# Nanobody mutations against EPS8-like protein 3

The target is epidermal growth factor receptor kinase substrate 8-like protein 3.

Target sequence: APFPGLARALYEFRGRNPQELSVRMGDTLQVLDQRKKWWLVQDSQGEKGYVPSNILEPLGQGPPNLHPNSSPAEVTAWLKDKGFSRVTVRCLGVLTGHQLLQMSPEELRAVCPEEWRRVLFKLSSVRTSLGVRD

Starting nanobody, numbered sequentially: QVQLVESGGGLVQPGGSLRLSCAASGFSISRNRVGWYRQAPGKQRELVARFISELLQIYADSVKGRFTISGDNAKNTVYLQMNSLKPEDTAVYYCNAVDYLGIFSTDEYHYWGQGTQVTVSS

Here is the predicted structure of the unmutated complex.
Amino acid sequence: APFPGLARALYEFRGRNPQELSVRMGDTLQVLDQRKKWWLVQDSQGEKGYVPSNILEPLGQGPPNLHPNSSPAEVTAWLKDKGFSRVTVRCLGVLTGHQLLQMSPEELRAVCPEEWRRVLFKLSSVRTSLGVRD
Amino acid sequence: QVQLVESGGGLVQPGGSLRLSCAASGFSISRNRVGWYRQAPGKQRELVARFISELLQIYADSVKGRFTISGDNAKNTVYLQMNSLKPEDTAVYYCNAVDYLGIFSTDEYHYWGQGTQVTVSS
Repeated sequence: APFPGLARALYEFRGRNPQELSVRMGDTLQVLDQRKKWWLVQDSQGEKGYVPSNILEPLGQGPPNLHPNSSPAEVTAWLKDKGFSRVTVRCLGVLTGHQLLQMSPEELRAVCPEEWRRVLFKLSSVRTSLGVRD
Repeated sequence: QVQLVESGGGLVQPGGSLRLSCAASGFSISRNRVGWYRQAPGKQRELVARFISELLQIYADSVKGRFTISGDNAKNTVYLQMNSLKPEDTAVYYCNAVDYLGIFSTDEYHYWGQGTQVTVSS
């Protein structure tokens, strides 16, 4: 199943450096990125940081998020959420996040000629967001 | 150090078939774009097919239904199966790879193979 976008902190964790986010037991967090032992999350105040994965419990599906590690199912969900046509969703929804994020304007135009500019725009926004956190 | 080595070209009768191979080294086909271009004498080089994944390929209109591009990630090799060949398919066929640009840039660097001649003649 697709990874849910929300998680609950099962225990308190006190961040020990600027990259880590302090969380309290019971906090609901938006999951932004998953590493093996550390997940990048965002709290209700908009603050971001890494939290140990072993203190998090996934809560189910949140808003679709596009990420290099996104599965085709998650890419499909993201495309639907952004309001793209059924044709565009079917054509691009077979790709992983990595594959989709690498598509050039030429490739997008060849695959989805009616909506390629909108797709490129949305992908550019994702690329910018990922670069800031990188 | 990136190398693309084409093979499989040759002389074939109209209606015949050929299979081109492009073996890549120093470059992963699973993380980058690989495709086939062709150039006939006196014409501009044109895209024939591009392999994005096993589930998504792009073809020029002139070859749709006749050519099939495929990839083998384990062998780091891309293939072009060319069926129902016509005299107008006569060209030098080039394997092309576009370097991984990262998810933060639209700039591209292209690598090219040496080309393999395909001649379709009665």

Nothing here has been measured: all structures and effects on binding are a model's predictions.

## Arginine in place of Leu56

Problem: Leu56, in the binder's CDR2 loop, rests against target Leu95 and Val111. What does arginine here do to binding?

Solution: It weakens predicted binding, so the starting nanobody remains the working design. The mutant has no reliable pose, but a charge probably suits this hydrophobic patch poorly.

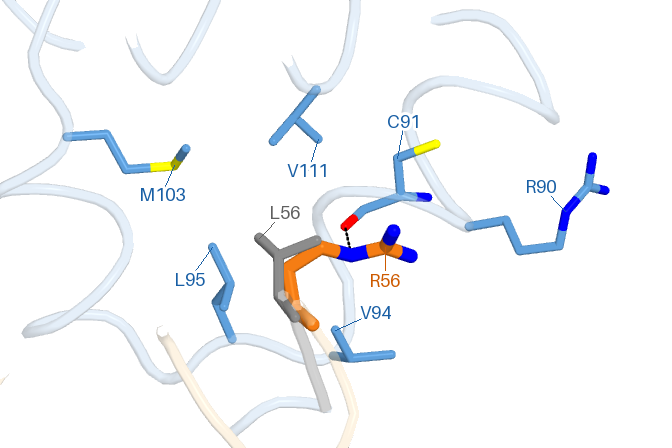
Arginine (orange) in place of Leu56 (gray), with target residues (blue) including Leu95 and Val111. In every panel, a dashed line is a polar contact in that particular model; the discussion ignores those that don't recur across predictions.

## Tyrosine in place of Ile103

Problem: Ile103, in CDR3, touches target Pro68 and Leu101, and its backbone hydrogen-bonds to Arg127. Will the tyrosine mutant bind worse?

Solution: No, it is predicted to bind better and becomes the working design. Tyrosine keeps the packing, adds target His98 and Leu130, and hydrogen-bonds to His98, though the Arg127 bond is absent. The backbone of binder Arg31 also bonds to His98. The larger, polar-tipped ring seems to fill this site better.

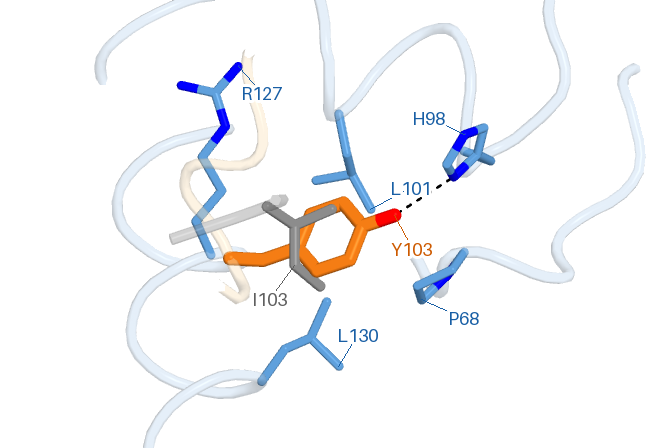
Tyrosine in place of Ile103, with target Pro68, His98, Leu101 and Leu130.

## Phenylalanine in place of Tyr103

Problem: Binder Tyr103 contacts target Pro68, Leu101 and Leu130 and hydrogen-bonds to His98. Could phenylalanine cost the binder some grip?

Solution: Yes, the modelled grip loosens, and tyrosine stays. The ring trades target Leu130 for Gln102, and His98 loses its bonds to this residue and binder Arg31. The missing hydroxyl is the likely cause.

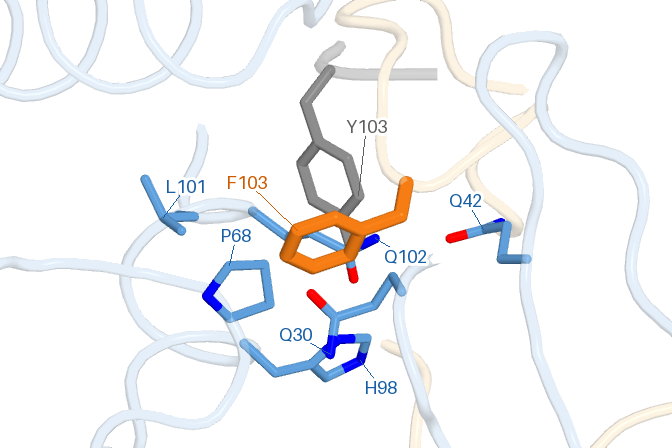
Phenylalanine in place of Tyr103, old binder overlaid on the new pose, with target Pro68, His98 and Gln102.

## Arginine in place of Tyr100

Problem: Tyr100, in CDR3, lies against target Gln102. Say whether arginine here raises binding.

Solution: It does in the prediction, and it is kept. Arginine retains the Gln102 contact and hydrogen-bonds to the backbone of target Met103, which may outweigh repulsion from nearby target Arg127.

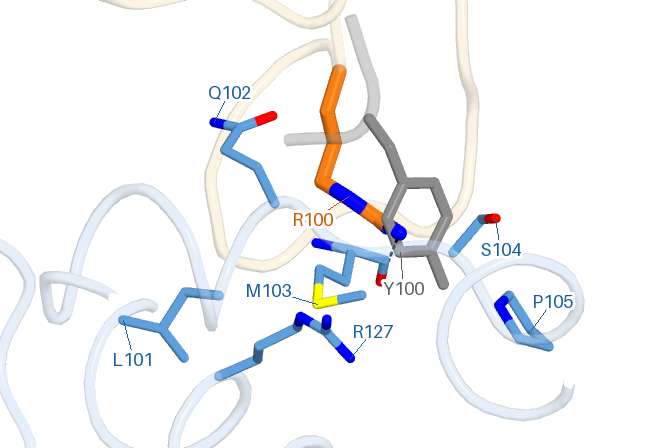
Arginine in place of Tyr100, with target Gln102, Met103 and Arg127.

## Isoleucine in place of Tyr109

Problem: Tyr109, in CDR3, makes no lasting target contact. Is the isoleucine mutant an improvement or a regression?

Solution: Neither; computed binding is on par, and tyrosine stays. Isoleucine does not engage the target either, which probably explains the tie.

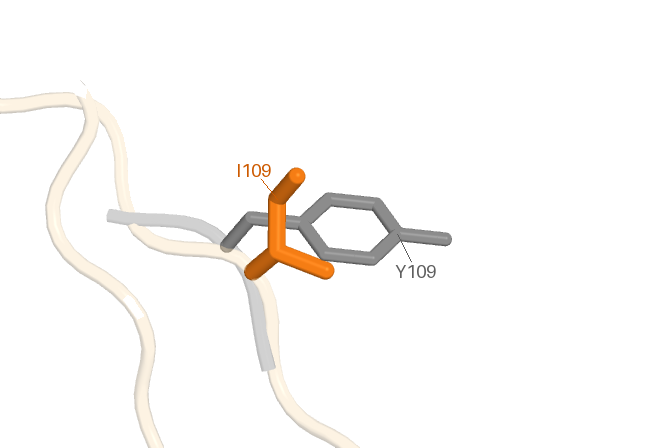
Isoleucine in place of Tyr109, with no target residue close enough to draw.

## Valine in place of Phe104

Problem: Phe104, in CDR3, sits against target Gly131. Is valine likely to reinforce the interaction?

Solution: Yes, reinforcement is predicted, and valine joins the working design. It touches the same glycine, so the contacts do not explain the gain.

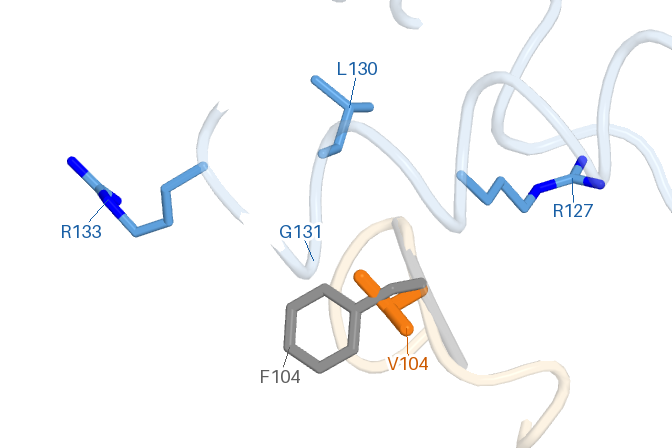
Valine in place of Phe104, with target Arg127, Leu130 and Gly131.

## Glycine in place of Leu56

Problem: Binder Leu56 still meets target Leu95 and Val111. What does glycine here do to binding?

Solution: It greatly weakens predicted binding, and leucine stays. No dependable pose emerges. Removing the side chain probably sacrifices hydrophobic packing and may loosen the loop.

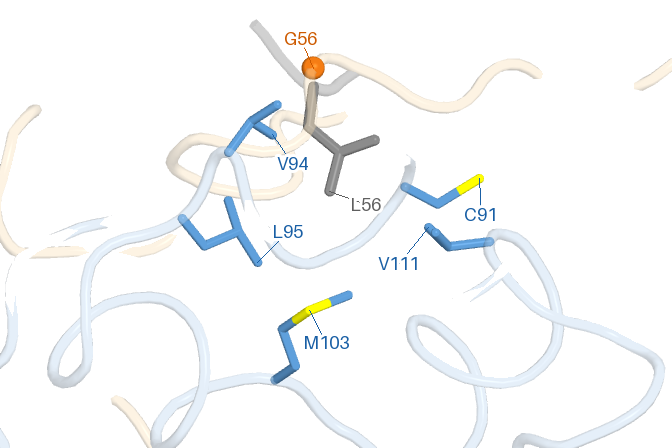
Glycine in place of Leu56, overlaid on the earlier pose, with target Leu95 and Val111.

## Histidine in place of Tyr103

Problem: Binder Tyr103 now nestles among target Pro68, His98, Leu101, Gln102 and Leu130, hydrogen-bonding to His98 and, through its backbone, Arg127. Will the histidine mutant bind worse?

Solution: Yes, worse by prediction, so it is dropped. Histidine touches only target Pro68 and His98, and the hydrogen bonds vanish, including binder Arg31's to His98. Its ring, though polar, probably lacks the reach.

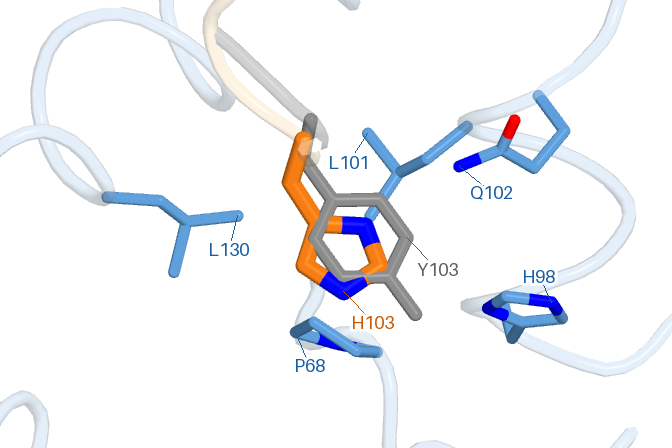
Histidine in place of Tyr103, with target Pro68, His98 and Leu101.

## Lysine in place of Arg50, methionine in place of Leu56, proline in place of Val98

Problem: In CDR2, Arg50 forms a salt bridge with target Glu107, and Leu56 touches target Leu95 and Val111. Val98, in CDR3, has no stable target contact. Could lysine, methionine and proline, respectively, cost some grip?

Solution: No, the modelled grip tightens, and all three enter the working design. Binder Lys50 preserves the bridge, Pro98 stays uninvolved, and Arg31 gains another bond to target His98. Met56 extends leucine's contacts to target Cys91, Leu92 and Met103. That broader hydrophobic coverage may help, but no mutation can be credited alone.

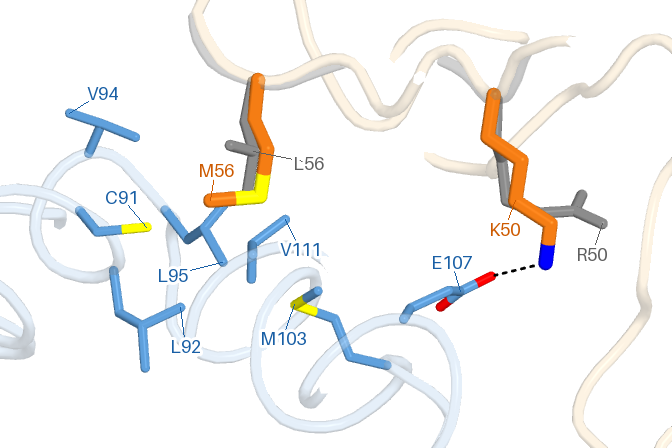
Methionine in place of Leu56 and lysine in place of Arg50, with target Cys91, Leu92, Met103 and Glu107.

## Aspartate in place of Glu108

Problem: Glu108, in CDR3, grazes target Gln102 and Ser104. Say whether aspartate raises binding.

Solution: It doesn't; predicted binding falls, and glutamate stays. The shorter side chain loses touch with the target, while binder Arg33 gains contacts with target Gln99 and Gln102. These shifts do not clearly explain the loss.

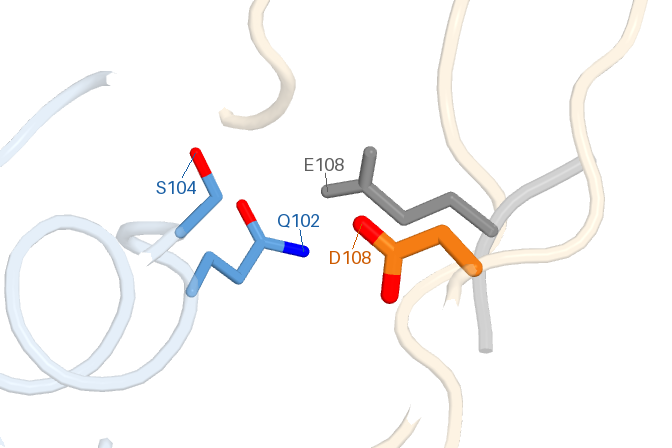
Aspartate in place of Glu108, with target Gln102 and Ser104.

## Isoleucine in place of Tyr109, revisited

Problem: Binder Tyr109 still has no steady partner on the target. Is isoleucine an improvement or a regression in the current working design?

Solution: Neither; predicted binding is level, and tyrosine remains. Isoleucine again forms no lasting contact.

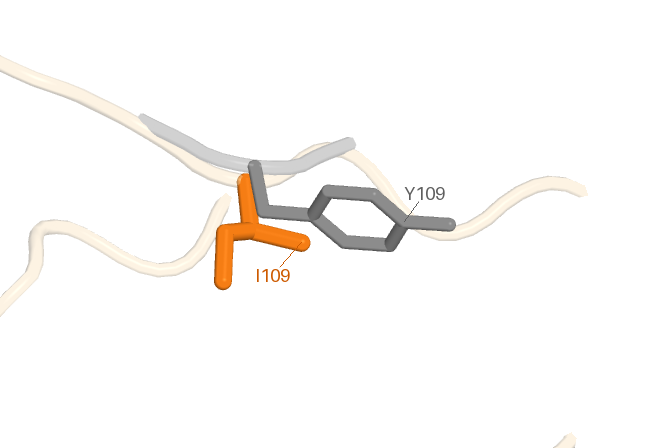
Isoleucine in place of Tyr109, with no target residue within drawing range.

## Valine in place of Tyr103

Problem: Binder Tyr103 spans target Pro68, Leu101, Gln102 and Leu130 and bonds to His98 and Arg127. Is valine likely to reinforce the interaction?

Solution: No, it is expected to undermine it and is dropped. Valine only brushes target Pro68, Arg127 and Leu130, apparently too short for the site. A new bond from binder Arg100 to the backbone of target Gln102 does not compensate.

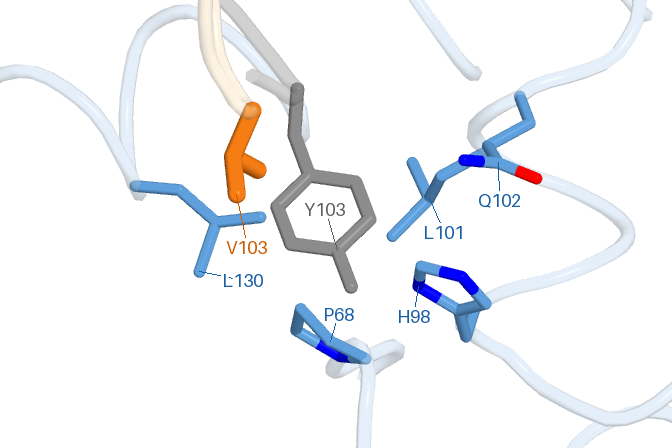
Valine in place of Tyr103, with target Pro68, His98 and Leu130.

## Phenylalanine in place of Tyr103, revisited

Problem: Binder Tyr103 holds those same contacts, including its hydrogen bond to target His98. What does phenylalanine do to binding now?

Solution: It sharply weakens predicted binding, and tyrosine stays. The ring retains only target Pro68 and Leu130. Binder Arg31 loses its packing and side-chain bond with target His98, although binder Arg33 gains contacts with target Gln99 and Gln102. The hydroxyl plausibly organizes the interface around His98.

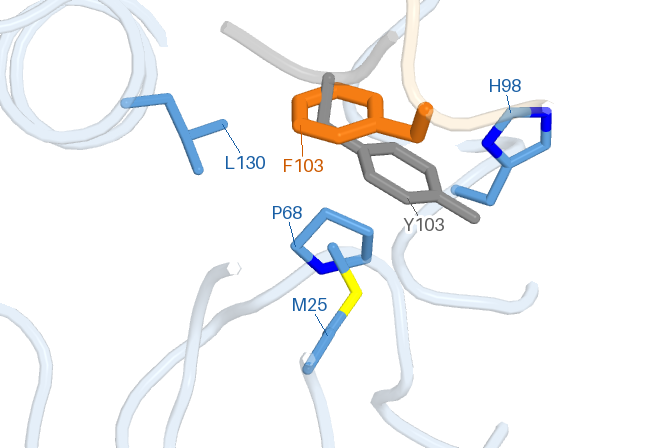
Phenylalanine in place of Tyr103, old binder overlaid on the new pose, with target Pro68, His98 and Leu130.

## Arginine in place of Leu55, histidine in place of Gly102, phenylalanine in place of Tyr103

Problem: Leu55, in CDR2, touches target Val94. In CDR3, Gly102 skims target Gln102, and Tyr103 fills the site around target His98. Will a mutant with arginine, histidine and phenylalanine, respectively, bind worse?

Solution: Yes, far worse in the model, and none is kept. Binder Arg55 and His102 match their predecessors' contacts. Phe103 meets target His98, Leu101, Gln102 and Val132 without hydrogen bonds, and binder Arg31 releases His98 entirely. Phenylalanine alone causes a large predicted loss, so the other mutations' effects remain unclear.

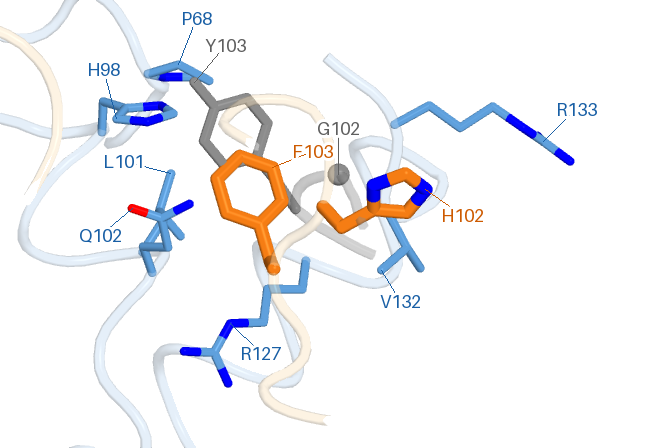
Phenylalanine in place of Tyr103 and histidine in place of Gly102, with target His98, Leu101, Gln102 and Val132.

## Histidine in place of Ile52

Problem: Ile52, in CDR2, lightly touches target Leu95, Gln99 and Glu107. Could histidine cost some grip?

Solution: Yes, the predicted grip loosens drastically, and isoleucine stays. No trustworthy pose shows why, but a polar ring may fit badly beside the hydrophobic patch.

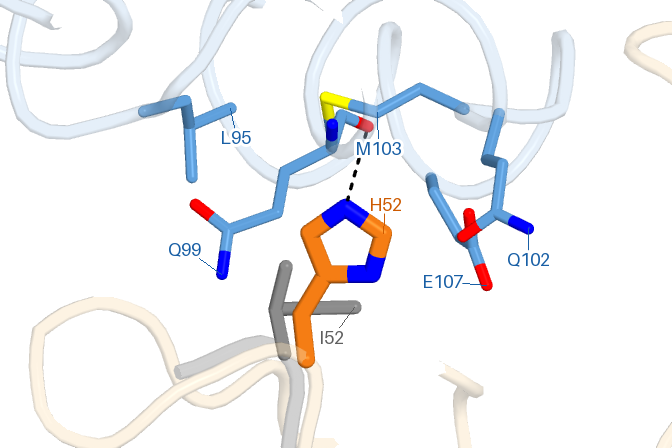
Histidine in place of Ile52, with target Leu95, Gln99 and Glu107.

## Threonine in place of Arg33, arginine in place of Met56, aspartate in place of Tyr103

Problem: Arg33, in CDR1, pairs with target Glu107 and bonds to the Gln102 backbone. Binder Met56 covers the patch around target Leu95, and binder Tyr103 the site around target His98. Say whether threonine, arginine and aspartate, respectively, raise binding.

Solution: They don't; computed binding drops steeply, and the working design stands. The pose is uncertain. Losing a salt bridge and putting charges on largely nonpolar sites could each contribute.

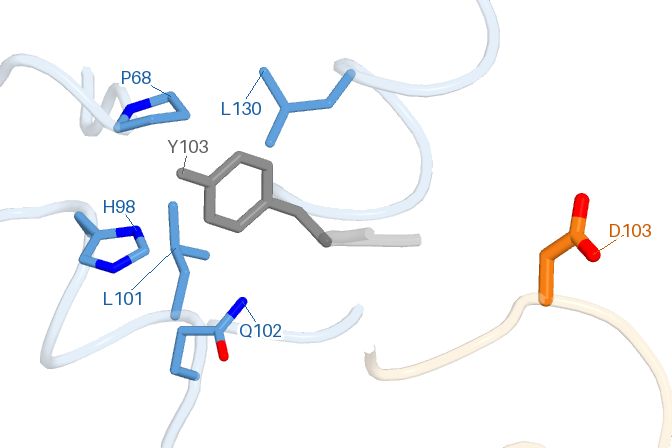
Aspartate in place of Tyr103, overlaid on the earlier pose, with target Pro68, His98 and Leu101.

## Phenylalanine in place of Val104

Problem: Binder Val104 now only skims target Arg127, Leu130 and Gly131. Is restoring phenylalanine an improvement or a regression?

Solution: A large regression in predicted binding, so valine stays. Phenylalanine lies against target Arg127 and Gly131, and binder Arg33 gains contact with target Gln102. However, binder Arg31 loses a bond to target His98, and binder Arg100 leaves Gln102. The bulk may displace neighboring contacts.

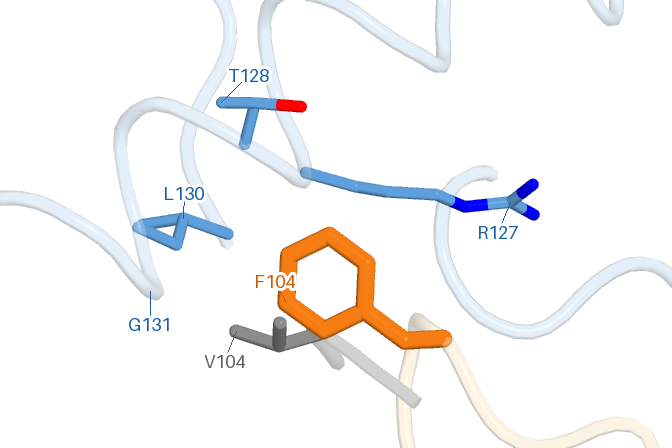
Phenylalanine in place of Val104, with target Arg127, Leu130 and Gly131.

## What the target wants

The best design carries Lys50, Met56, Pro98, Arg100, Tyr103 and Val104. It is predicted to bind far better than the start, with moderate confidence in its interface.

Final sequence: QVQLVESGGGLVQPGGSLRLSCAASGFSISRNRVGWYRQAPGKQRELVAKFISELMQIYADSVKGRFTISGDNAKNTVYLQMNSLKPEDTAVYYCNAPDRLGYVSTDEYHYWGQGTQVTVSS

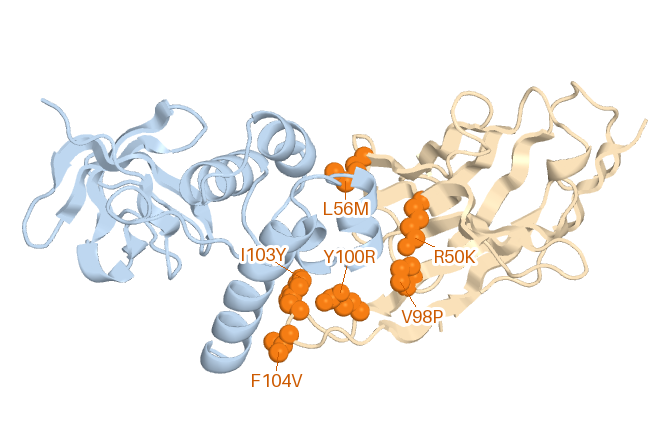
The final complex, with the target pale blue, the binder pale orange and mutated side chains as orange spheres.

The predictions favor tyrosine at binder position 103, combining broad packing with a hydrogen bond to target His98, which binder Arg31 also holds. They favor hydrophobic CDR2 side chains (Leu55, Met56, Ile58) over target Val94, Leu95 and Val111, and retain positive charges at binder positions 33 and 50 beside target Glu107. In CDR3, they prefer arginine to tyrosine at 100 and compact valine to phenylalanine at 104.

On the binder, they disfavor phenylalanine, histidine or valine at 103, arginine or glycine at 56, histidine at 52 and aspartate at 108. Positions 52, 104 and 108 show that even a lightly touching residue can matter to predicted binding.